# An antibody interface on a Pseudonocardiales polyketide cyclase family protein

An aspartate in a loop just ahead of a helix marks this site on a Pseudonocardiales protein of the polyketide cyclase / dehydrase and lipid transport family. An antibody Fv directed at the site was altered in steps, each made on the best design so far, the current lead. All structures and outcomes came from computational prediction, and no affinity was measured.

Target sequence: MPQVDLVSATFVVADPPRVAAAVHDEAFWRELWPGLALTVYQDRGVQGIRWNCSGALVGSCEVWLQQYGDGVIVHCYLRADLPPGQAAAAAGRTVRREVHRRQIQVNKVGFAFKDRLADRSSAGDDLPSSQA

Starting Fv: VH: EVQLQESGPSLVKPSQTLSLTCSVTGDSISKKLWSWIRKFPGNKLEYMGYIFGIGNTNYHPSLKSRISITRDTSKNQHYLQLSSVTTEDTATYYCANGGLEYWGEGTLVTVSA VL: DIVLTQSPATLSVTPGDSVSLSCRASQSVFRALHWYQQKSHESPRLLIKYAKRLMSGIPSRFSGSGSGTDFTLSINSVETEDFGMYFCQQSRNPLYTFGGGTKLEIK

Here is the predicted structure of the unmutated complex.
Amino acid sequence: MPQVDLVSATFVVADPPRVAAAVHDEAFWRELWPGLALTVYQDRGVQGIRWNCSGALVGSCEVWLQQYGDGVIVHCYLRADLPPGQAAAAAGRTVRREVHRRQIQVNKVGFAFKDRLADRSSAGDDLPSSQA
Amino acid sequence: EVQLQESGPSLVKPSQTLSLTCSVTGDSISKKLWSWIRKFPGNKLEYMGYIFGIGNTNYHPSLKSRISITRDTSKNQHYLQLSSVTTEDTATYYCANGGLEYWGEGTLVTVSA
Amino acid sequence: DIVLTQSPATLSVTPGDSVSLSCRASQSVFRALHWYQQKSHESPRLLIKYAKRLMSGIPSRFSGSGSGTDFTLSINSVETEDFGMYFCQQSRNPLYTFGGGTKLEIK
Repeated sequence: MPQVDLVSATFVVADPPRVAAAVHDEAFWRELWPGLALTVYQDRGVQGIRWNCSGALVGSCEVWLQQYGDGVIVHCYLRADLPPGQAAAAAGRTVRREVHRRQIQVNKVGFAFKDRLADRSSAGDDLPSSQA
Repeated sequence: EVQLQESGPSLVKPSQTLSLTCSVTGDSISKKLWSWIRKFPGNKLEYMGYIFGIGNTNYHPSLKSRISITRDTSKNQHYLQLSSVTTEDTATYYCANGGLEYWGEGTLVTVSA
Repeated sequence: DIVLTQSPATLSVTPGDSVSLSCRASQSVFRALHWYQQKSHESPRLLIKYAKRLMSGIPSRFSGSGSGTDFTLSINSVETEDFGMYFCQQSRNPLYTFGGGTKLEIK
């Protein structure tokens, strides 16, 4: 079990290729995974991206794009450990703080991403709309 | 305002490669989705494929062995190549953005001996 | 692939008539169905996104309805500028498809 095992999901009403193009932006990667050096080990196109990560954490992360209804569920995974050499007792507090910080950031990025990409209709909040 | 313009030869011989350029102004192509579409005689539209990200492409299955979509971000252009053309590839070719909101003017390409 | 079937193939009307154009999908596209107009010597013009969202600058006489597999584009009181081809397009699958089109022509 990795020390950090984070999962998040955000639903976006937008067409799959537009969502895929947006998650392939490196600026989005830096917002989603701050402080991590990322190396793509599998580009899944419209299904997402998988990275190896290093830096503040060592392990892997993924964005998985699940087509659902007329939109896309954007799944974010981070499975990583603190860098080698961390003391076990300090690692426990550090892990809890790191998970909390990263969960807040992923949720913030996911909400902003959803809001930017959503195509909304005139009918309801769950329907897409165009934004300039 | 985003504007797209197709360019390339209007006449191509059978078995040759059709090569078209889409020039984009008013937006950068580097981080967005870009499409090629064609309209056959008889008013039938076919979505040919797209490019995005670091060169990710997806192509219509019937074209997959013959089509290549590429880009040059320094020129803000993307390109269509269709190899081994036949008279059945005679069509008006359009480039468009990912949401198909902005289309080029289209260019008629005739494949004829 | 998702096949979109448009009917009728040709619709002949007099200006002032109200009309409905049909698009049927071979499987559910939910609301991911879009409508385009193409006049002679012009590029396609997006009219409606997501079944019923009217694009900016499109006259209010155009409207869309439906979801799932059955969709309708309606034109209330056709004007002479409305004649041309109309296409539906789905974006439910990553590789888009178009319907075969409906030609709206003057009677």

Numbering is sequential along each chain. Binder residues carry VH or VL, and unprefixed residues belong to the target.

## VL contacts with Gln67, Gly69 and Asp70

The first step was VL Phe30→Trp + VL Ala32→Ser in CDR-L1, where the phenylalanine lay against Gly69 and Asp70 and the alanine grazed Asp70. Modelled binding to the target dropped sharply. The variant could not be placed reliably, and the pair alone did not reveal which substitution was responsible.

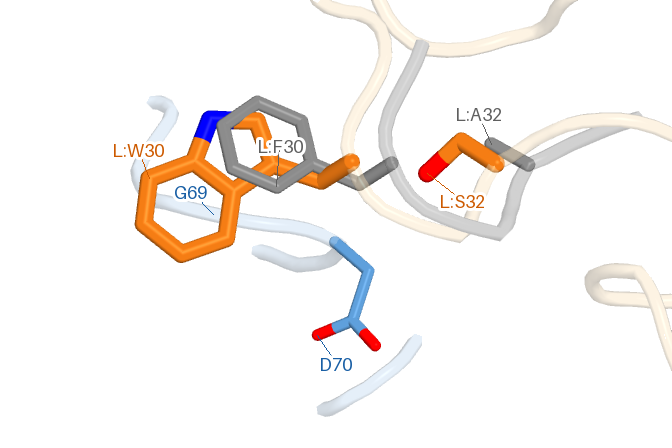
VL Phe30→Trp + VL Ala32→Ser beside Gly69 and Asp70, with old side chains gray, new ones orange and target residues blue. Here and below, any dashes link polar atoms that lie close in one sampled model; the discussion ignores those that don't recur across predictions.

The next step isolated VL Phe30→Trp, enlarging the ring that met Gly69 and Asp70. Predicted binding was impaired, though less than with the pair. No dependable pose emerged. The indole was perhaps too bulky for this loop, and in its company the serine had apparently added to the penalty.

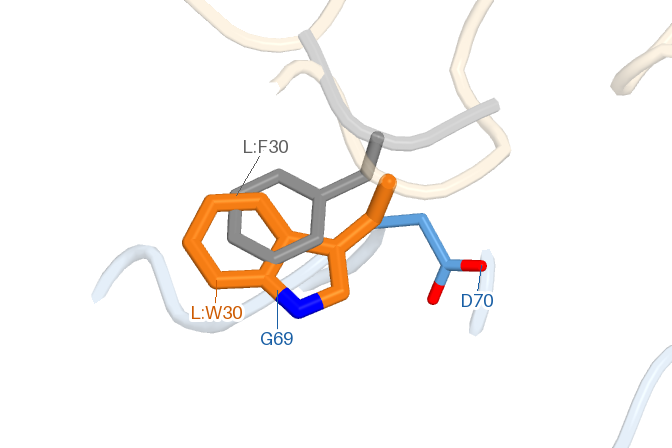
VL Phe30→Trp beside Gly69 and Asp70.

VL Arg92→Ser shortened a CDR-L3 residue that rested on Gln67 and hydrogen-bonded to it and to the Gly69 backbone. Compared with the current lead, it was predicted to reduce affinity greatly. Its contacts were unresolved, but this lead probably depended on a hold on Gln67 that the short serine could not maintain.

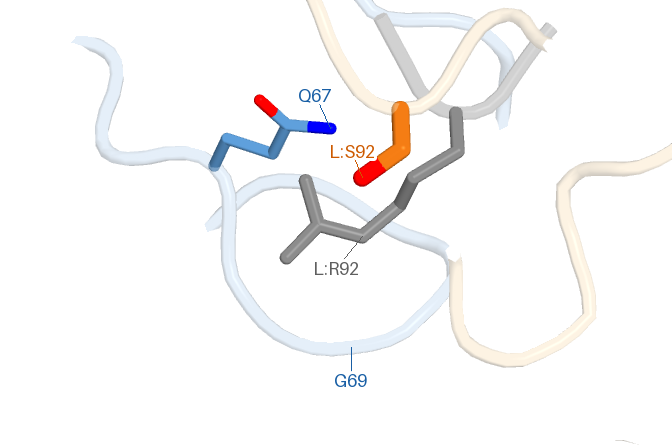
VL Arg92→Ser with Gln67 and Gly69.

## Around Asp15 and Asp119

VH Gly98→Asn added a side chain in CDR-H3, where the glycine only brushed Asp15. The variant was expected to bind less strongly. Its placement was uncertain; asparagine may have crowded the interface or disfavored a backbone conformation open to glycine.

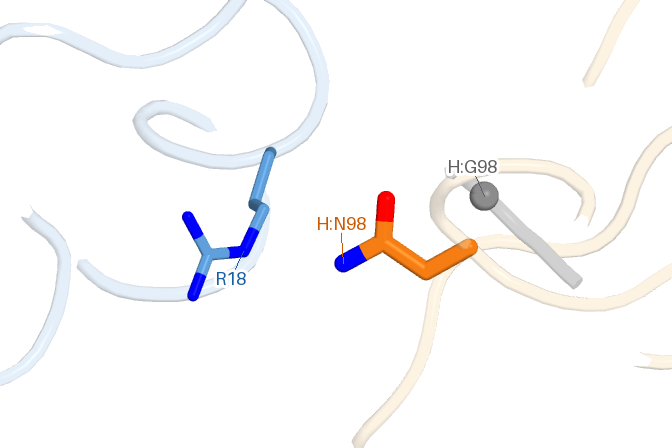
VH Gly98→Asn near Arg18.

VL Lys49→Glu reversed the charge of a framework residue that formed a salt bridge with Asp119. With it introduced, computed affinity fell. No reliable arrangement was found, but exchanging an ion pair for neighboring carboxylates was a plausible cause.

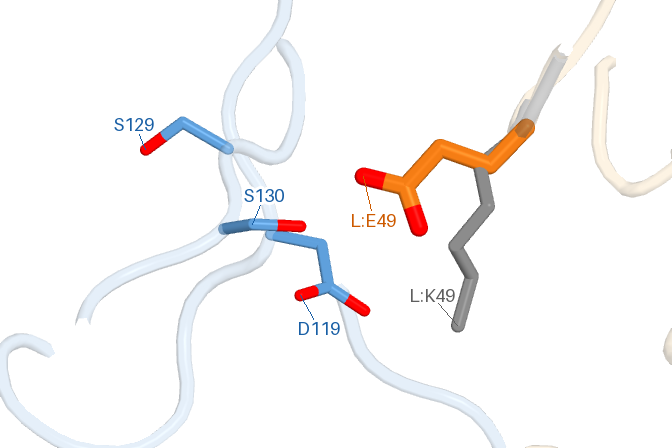
VL Lys49→Glu laid onto the earlier design's pose, with Asp119, Ser129 and Ser130.

VL Tyr50→Phe removed the hydroxyl from a CDR-L2 residue that hydrogen-bonded to the Asp15 backbone. This binder underperformed the current lead in the prediction. Although no trustworthy pose resulted, the ring was unchanged, so the missing hydrogen bond probably accounted for the loss.

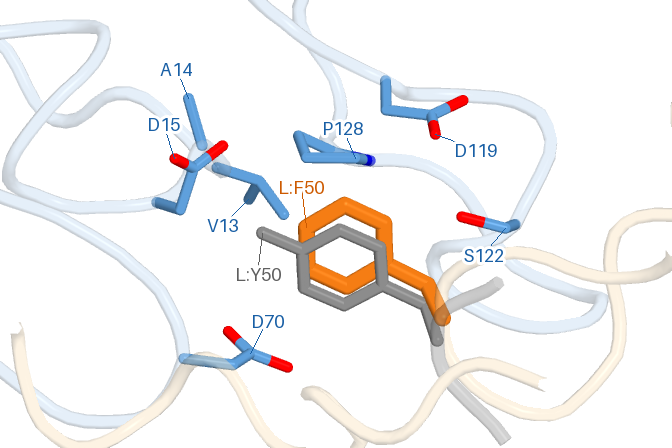
VL Tyr50→Phe among target residues including Val13, Ala14, Asp15 and Asp119.

## CDR-L1 and CDR-L3 at Gly69 and Val46

VL Phe30→Tyr added a hydroxyl to the ring lying on Gly69 and Asp70. Modelled binding held about steady, and the starting design remained the current lead. Tyrosine met the same residues, suggesting that a six-membered ring suited the backbone exposed at glycine and that the hydroxyl contributed little.

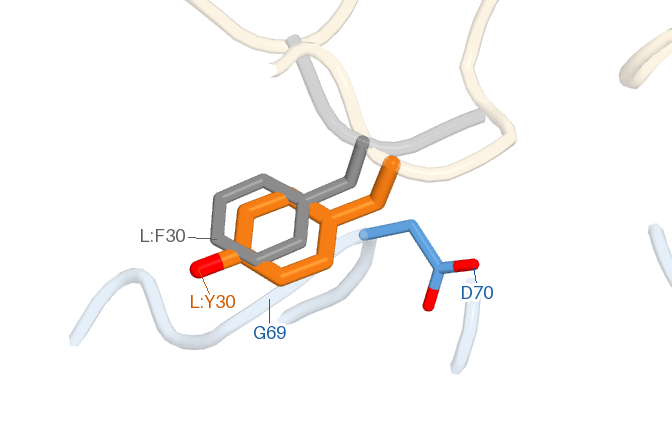
VL Phe30→Tyr beside Gly69 and Asp70.

VL Pro94→Asp replaced a CDR-L3 proline that sat against Val46. Predicted binding was improved, and the variant became the current lead. The aspartate lay against Pro17, while VL Arg92 lost its packing and hydrogen bonds with Gln67. Removing proline's backbone constraint may have let the loop settle differently, although the contacts alone did not explain the gain.

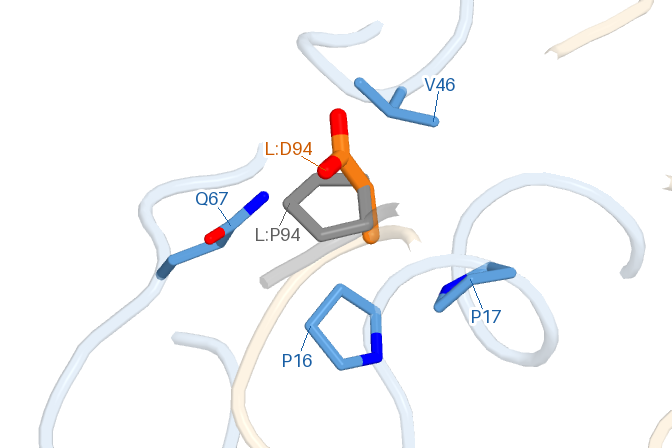
VL Pro94→Asp with Pro16, Pro17, Val46 and Gln67.

VL Phe30→Trp was then made on this lead, whose phenylalanine still touched Gly69 and Asp70. It was predicted to reduce affinity greatly. Again the complex could not be modelled with confidence, suggesting that the altered CDR-L3 had made no room for the larger ring.

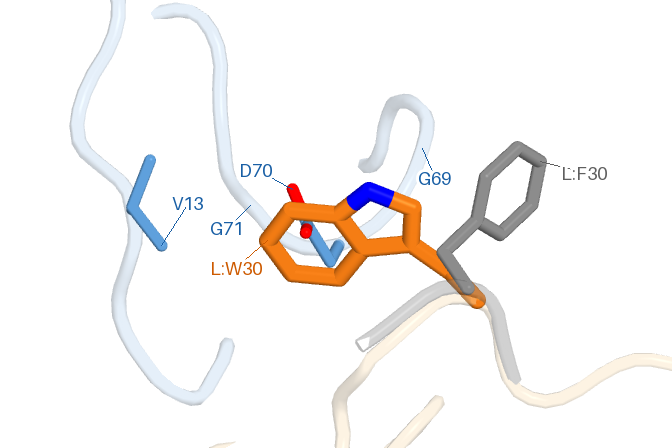
VL Phe30→Trp laid onto the earlier design's pose, with Val13, Gly69, Asp70 and Gly71.

## The VH side of the interface

VH Trp34→Ile changed a CDR-H1 residue with no persistent target contact. The variant was expected to bind more strongly and was carried forward. Isoleucine made no persistent contact either, so any effect was presumably indirect, perhaps through the neighboring VH Leu33, which lay on the target helix.

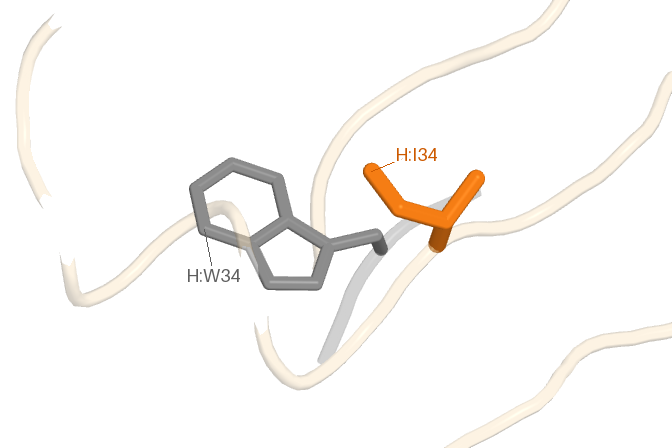
VH Trp34→Ile, with no target residue near enough to be drawn.

VH Tyr50→Arg replaced a CDR-H2 ring that now rested on both Pro17 and Val46. With arginine introduced, computed affinity fell steeply. No credible pose was obtained; a flexible, charged side chain was probably a poor partner for this nonpolar patch.

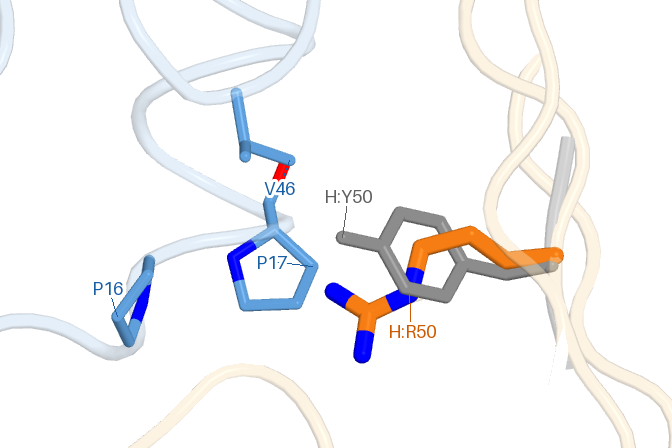
VH Tyr50→Arg laid onto the earlier design's pose, with Pro16, Pro17 and Val46.

## The VL loops and CDR-H2

VL Ser91→Ala + VL Arg92→Ser altered adjacent CDR-L3 residues. The original serine lay against Asp15, and the arginine by now only skimmed Pro16, Gln67 and Gly69. This binder was predicted to outbind the current lead, and replaced it. Both new residues kept their predecessors' contacts, and VL His34 gained a hydrogen bond to Asp15. Neither substitution could be credited alone. The arginine had probably become dispensable once its hold on Gln67 was gone, which would explain the contrast with its earlier removal.

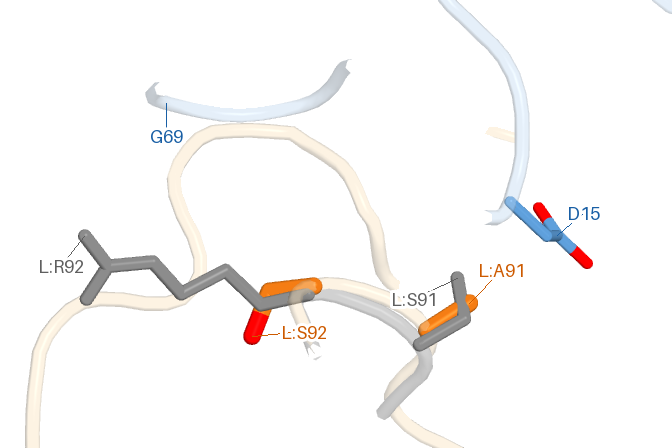
VL Ser91→Ala + VL Arg92→Ser with Asp15 and Gly69.

VH Gly55→Ser + VL Ala32→Ser changed a CDR-H2 glycine without lasting target contact and an alanine that now pressed on Asp70. Modelled binding rose, and both substitutions were retained. VH Ser55 also lacked a lasting contact, and VL Ser32 only grazed Asp70. Packing was lost between VH Tyr50 and Val46 and between VL Lys49 and Asp119. These contacts did not explain the gain, which could not be assigned to either serine.

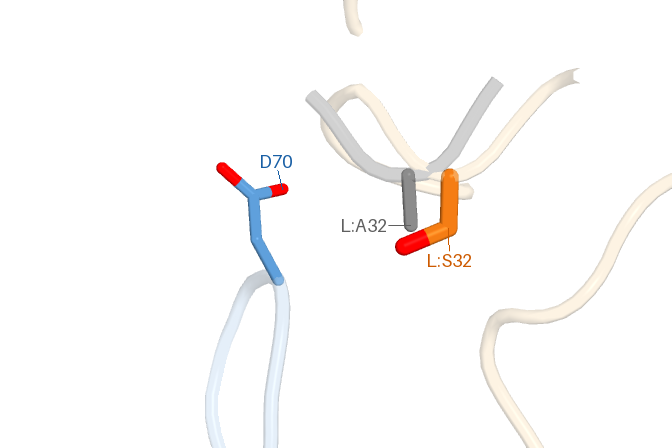
VL Ala32→Ser beside Asp70.

VH Phe52→Leu + VL Phe30→Asp replaced a CDR-H2 ring nestled among Ala20, Ala21, His24, Gly45 and Val46, together with the CDR-L1 ring on Gly69. Predicted binding was severely impaired, and the current lead stood. The variant had no reliable pose. Leucine may have covered too little of the broad patch, or aspartate may have been repelled by Asp70, but the effects were not separated.

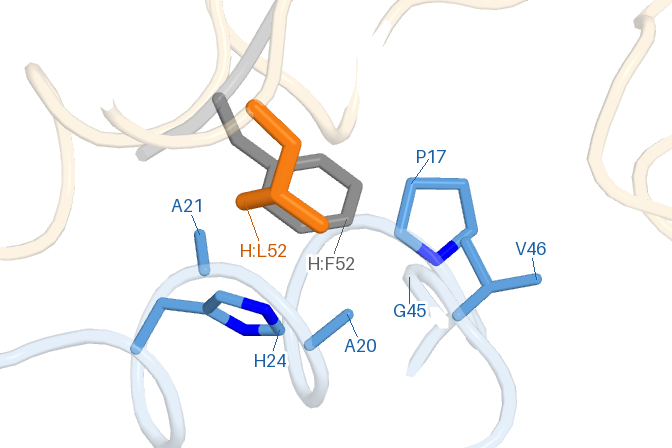
VH Phe52→Leu with Pro17, Ala20, Ala21, His24, Gly45 and Val46.

## The whole interface

The best design combined VH Trp34→Ile + VH Gly55→Ser + VL Ala32→Ser + VL Ser91→Ala + VL Arg92→Ser + VL Pro94→Asp. Its interface was modelled with confidence, and its predicted binding was far better than at the start.

Final Fv: VH: EVQLQESGPSLVKPSQTLSLTCSVTGDSISKKLISWIRKFPGNKLEYMGYIFGISNTNYHPSLKSRISITRDTSKNQHYLQLSSVTTEDTATYYCANGGLEYWGEGTLVTVSA VL: DIVLTQSPATLSVTPGDSVSLSCRASQSVFRSLHWYQQKSHESPRLLIKYAKRLMSGIPSRFSGSGSGTDFTLSINSVETEDFGMYFCQQASNDLYTFGGGTKLEIK

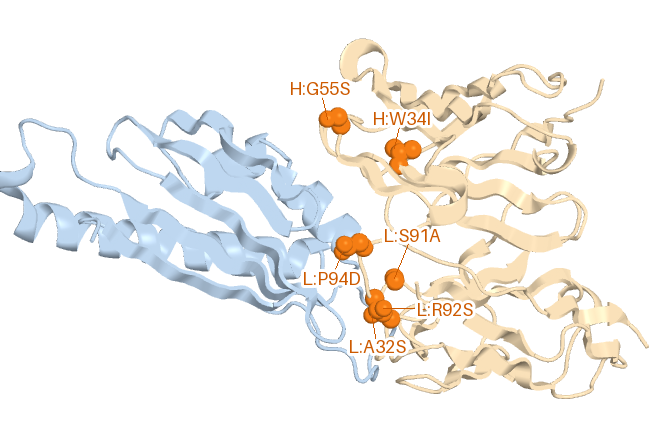
The whole final complex, with the target pale blue, the binder pale orange and side chains that differ from the start as orange spheres.

The predictions favored nonpolar cover for the target helix, with VH Leu33 and VH Tyr50 on Pro17 and VH Phe52 reaching from Ala20 to Val46, flanked by a hydrogen bond from VH Asn56 to Asp43. Asp15 was served by hydrogen-bonding tyrosines, VL Tyr50 and VL Tyr96, and Gly69 by phenylalanine or tyrosine at VL position 30. Basic side chains met the target's acids: VL Lys49 paired with Asp119, and the untested VL Arg31 and VL Lys52 with Asp126.

In CDR-L3 the predictions favored VL Asp94, which ultimately touched Val46 and hydrogen-bonded to Gln67, and, with it in place, small residues at VL positions 91 and 92. Away from direct contact, they preferred isoleucine to tryptophan at VH position 34. They disfavored tryptophan at VL position 30, glutamate at VL position 49, loss of the VL Tyr50 hydroxyl, arginine at VH position 50, asparagine at VH position 98, and shortening VL Arg92 while it still held Gln67.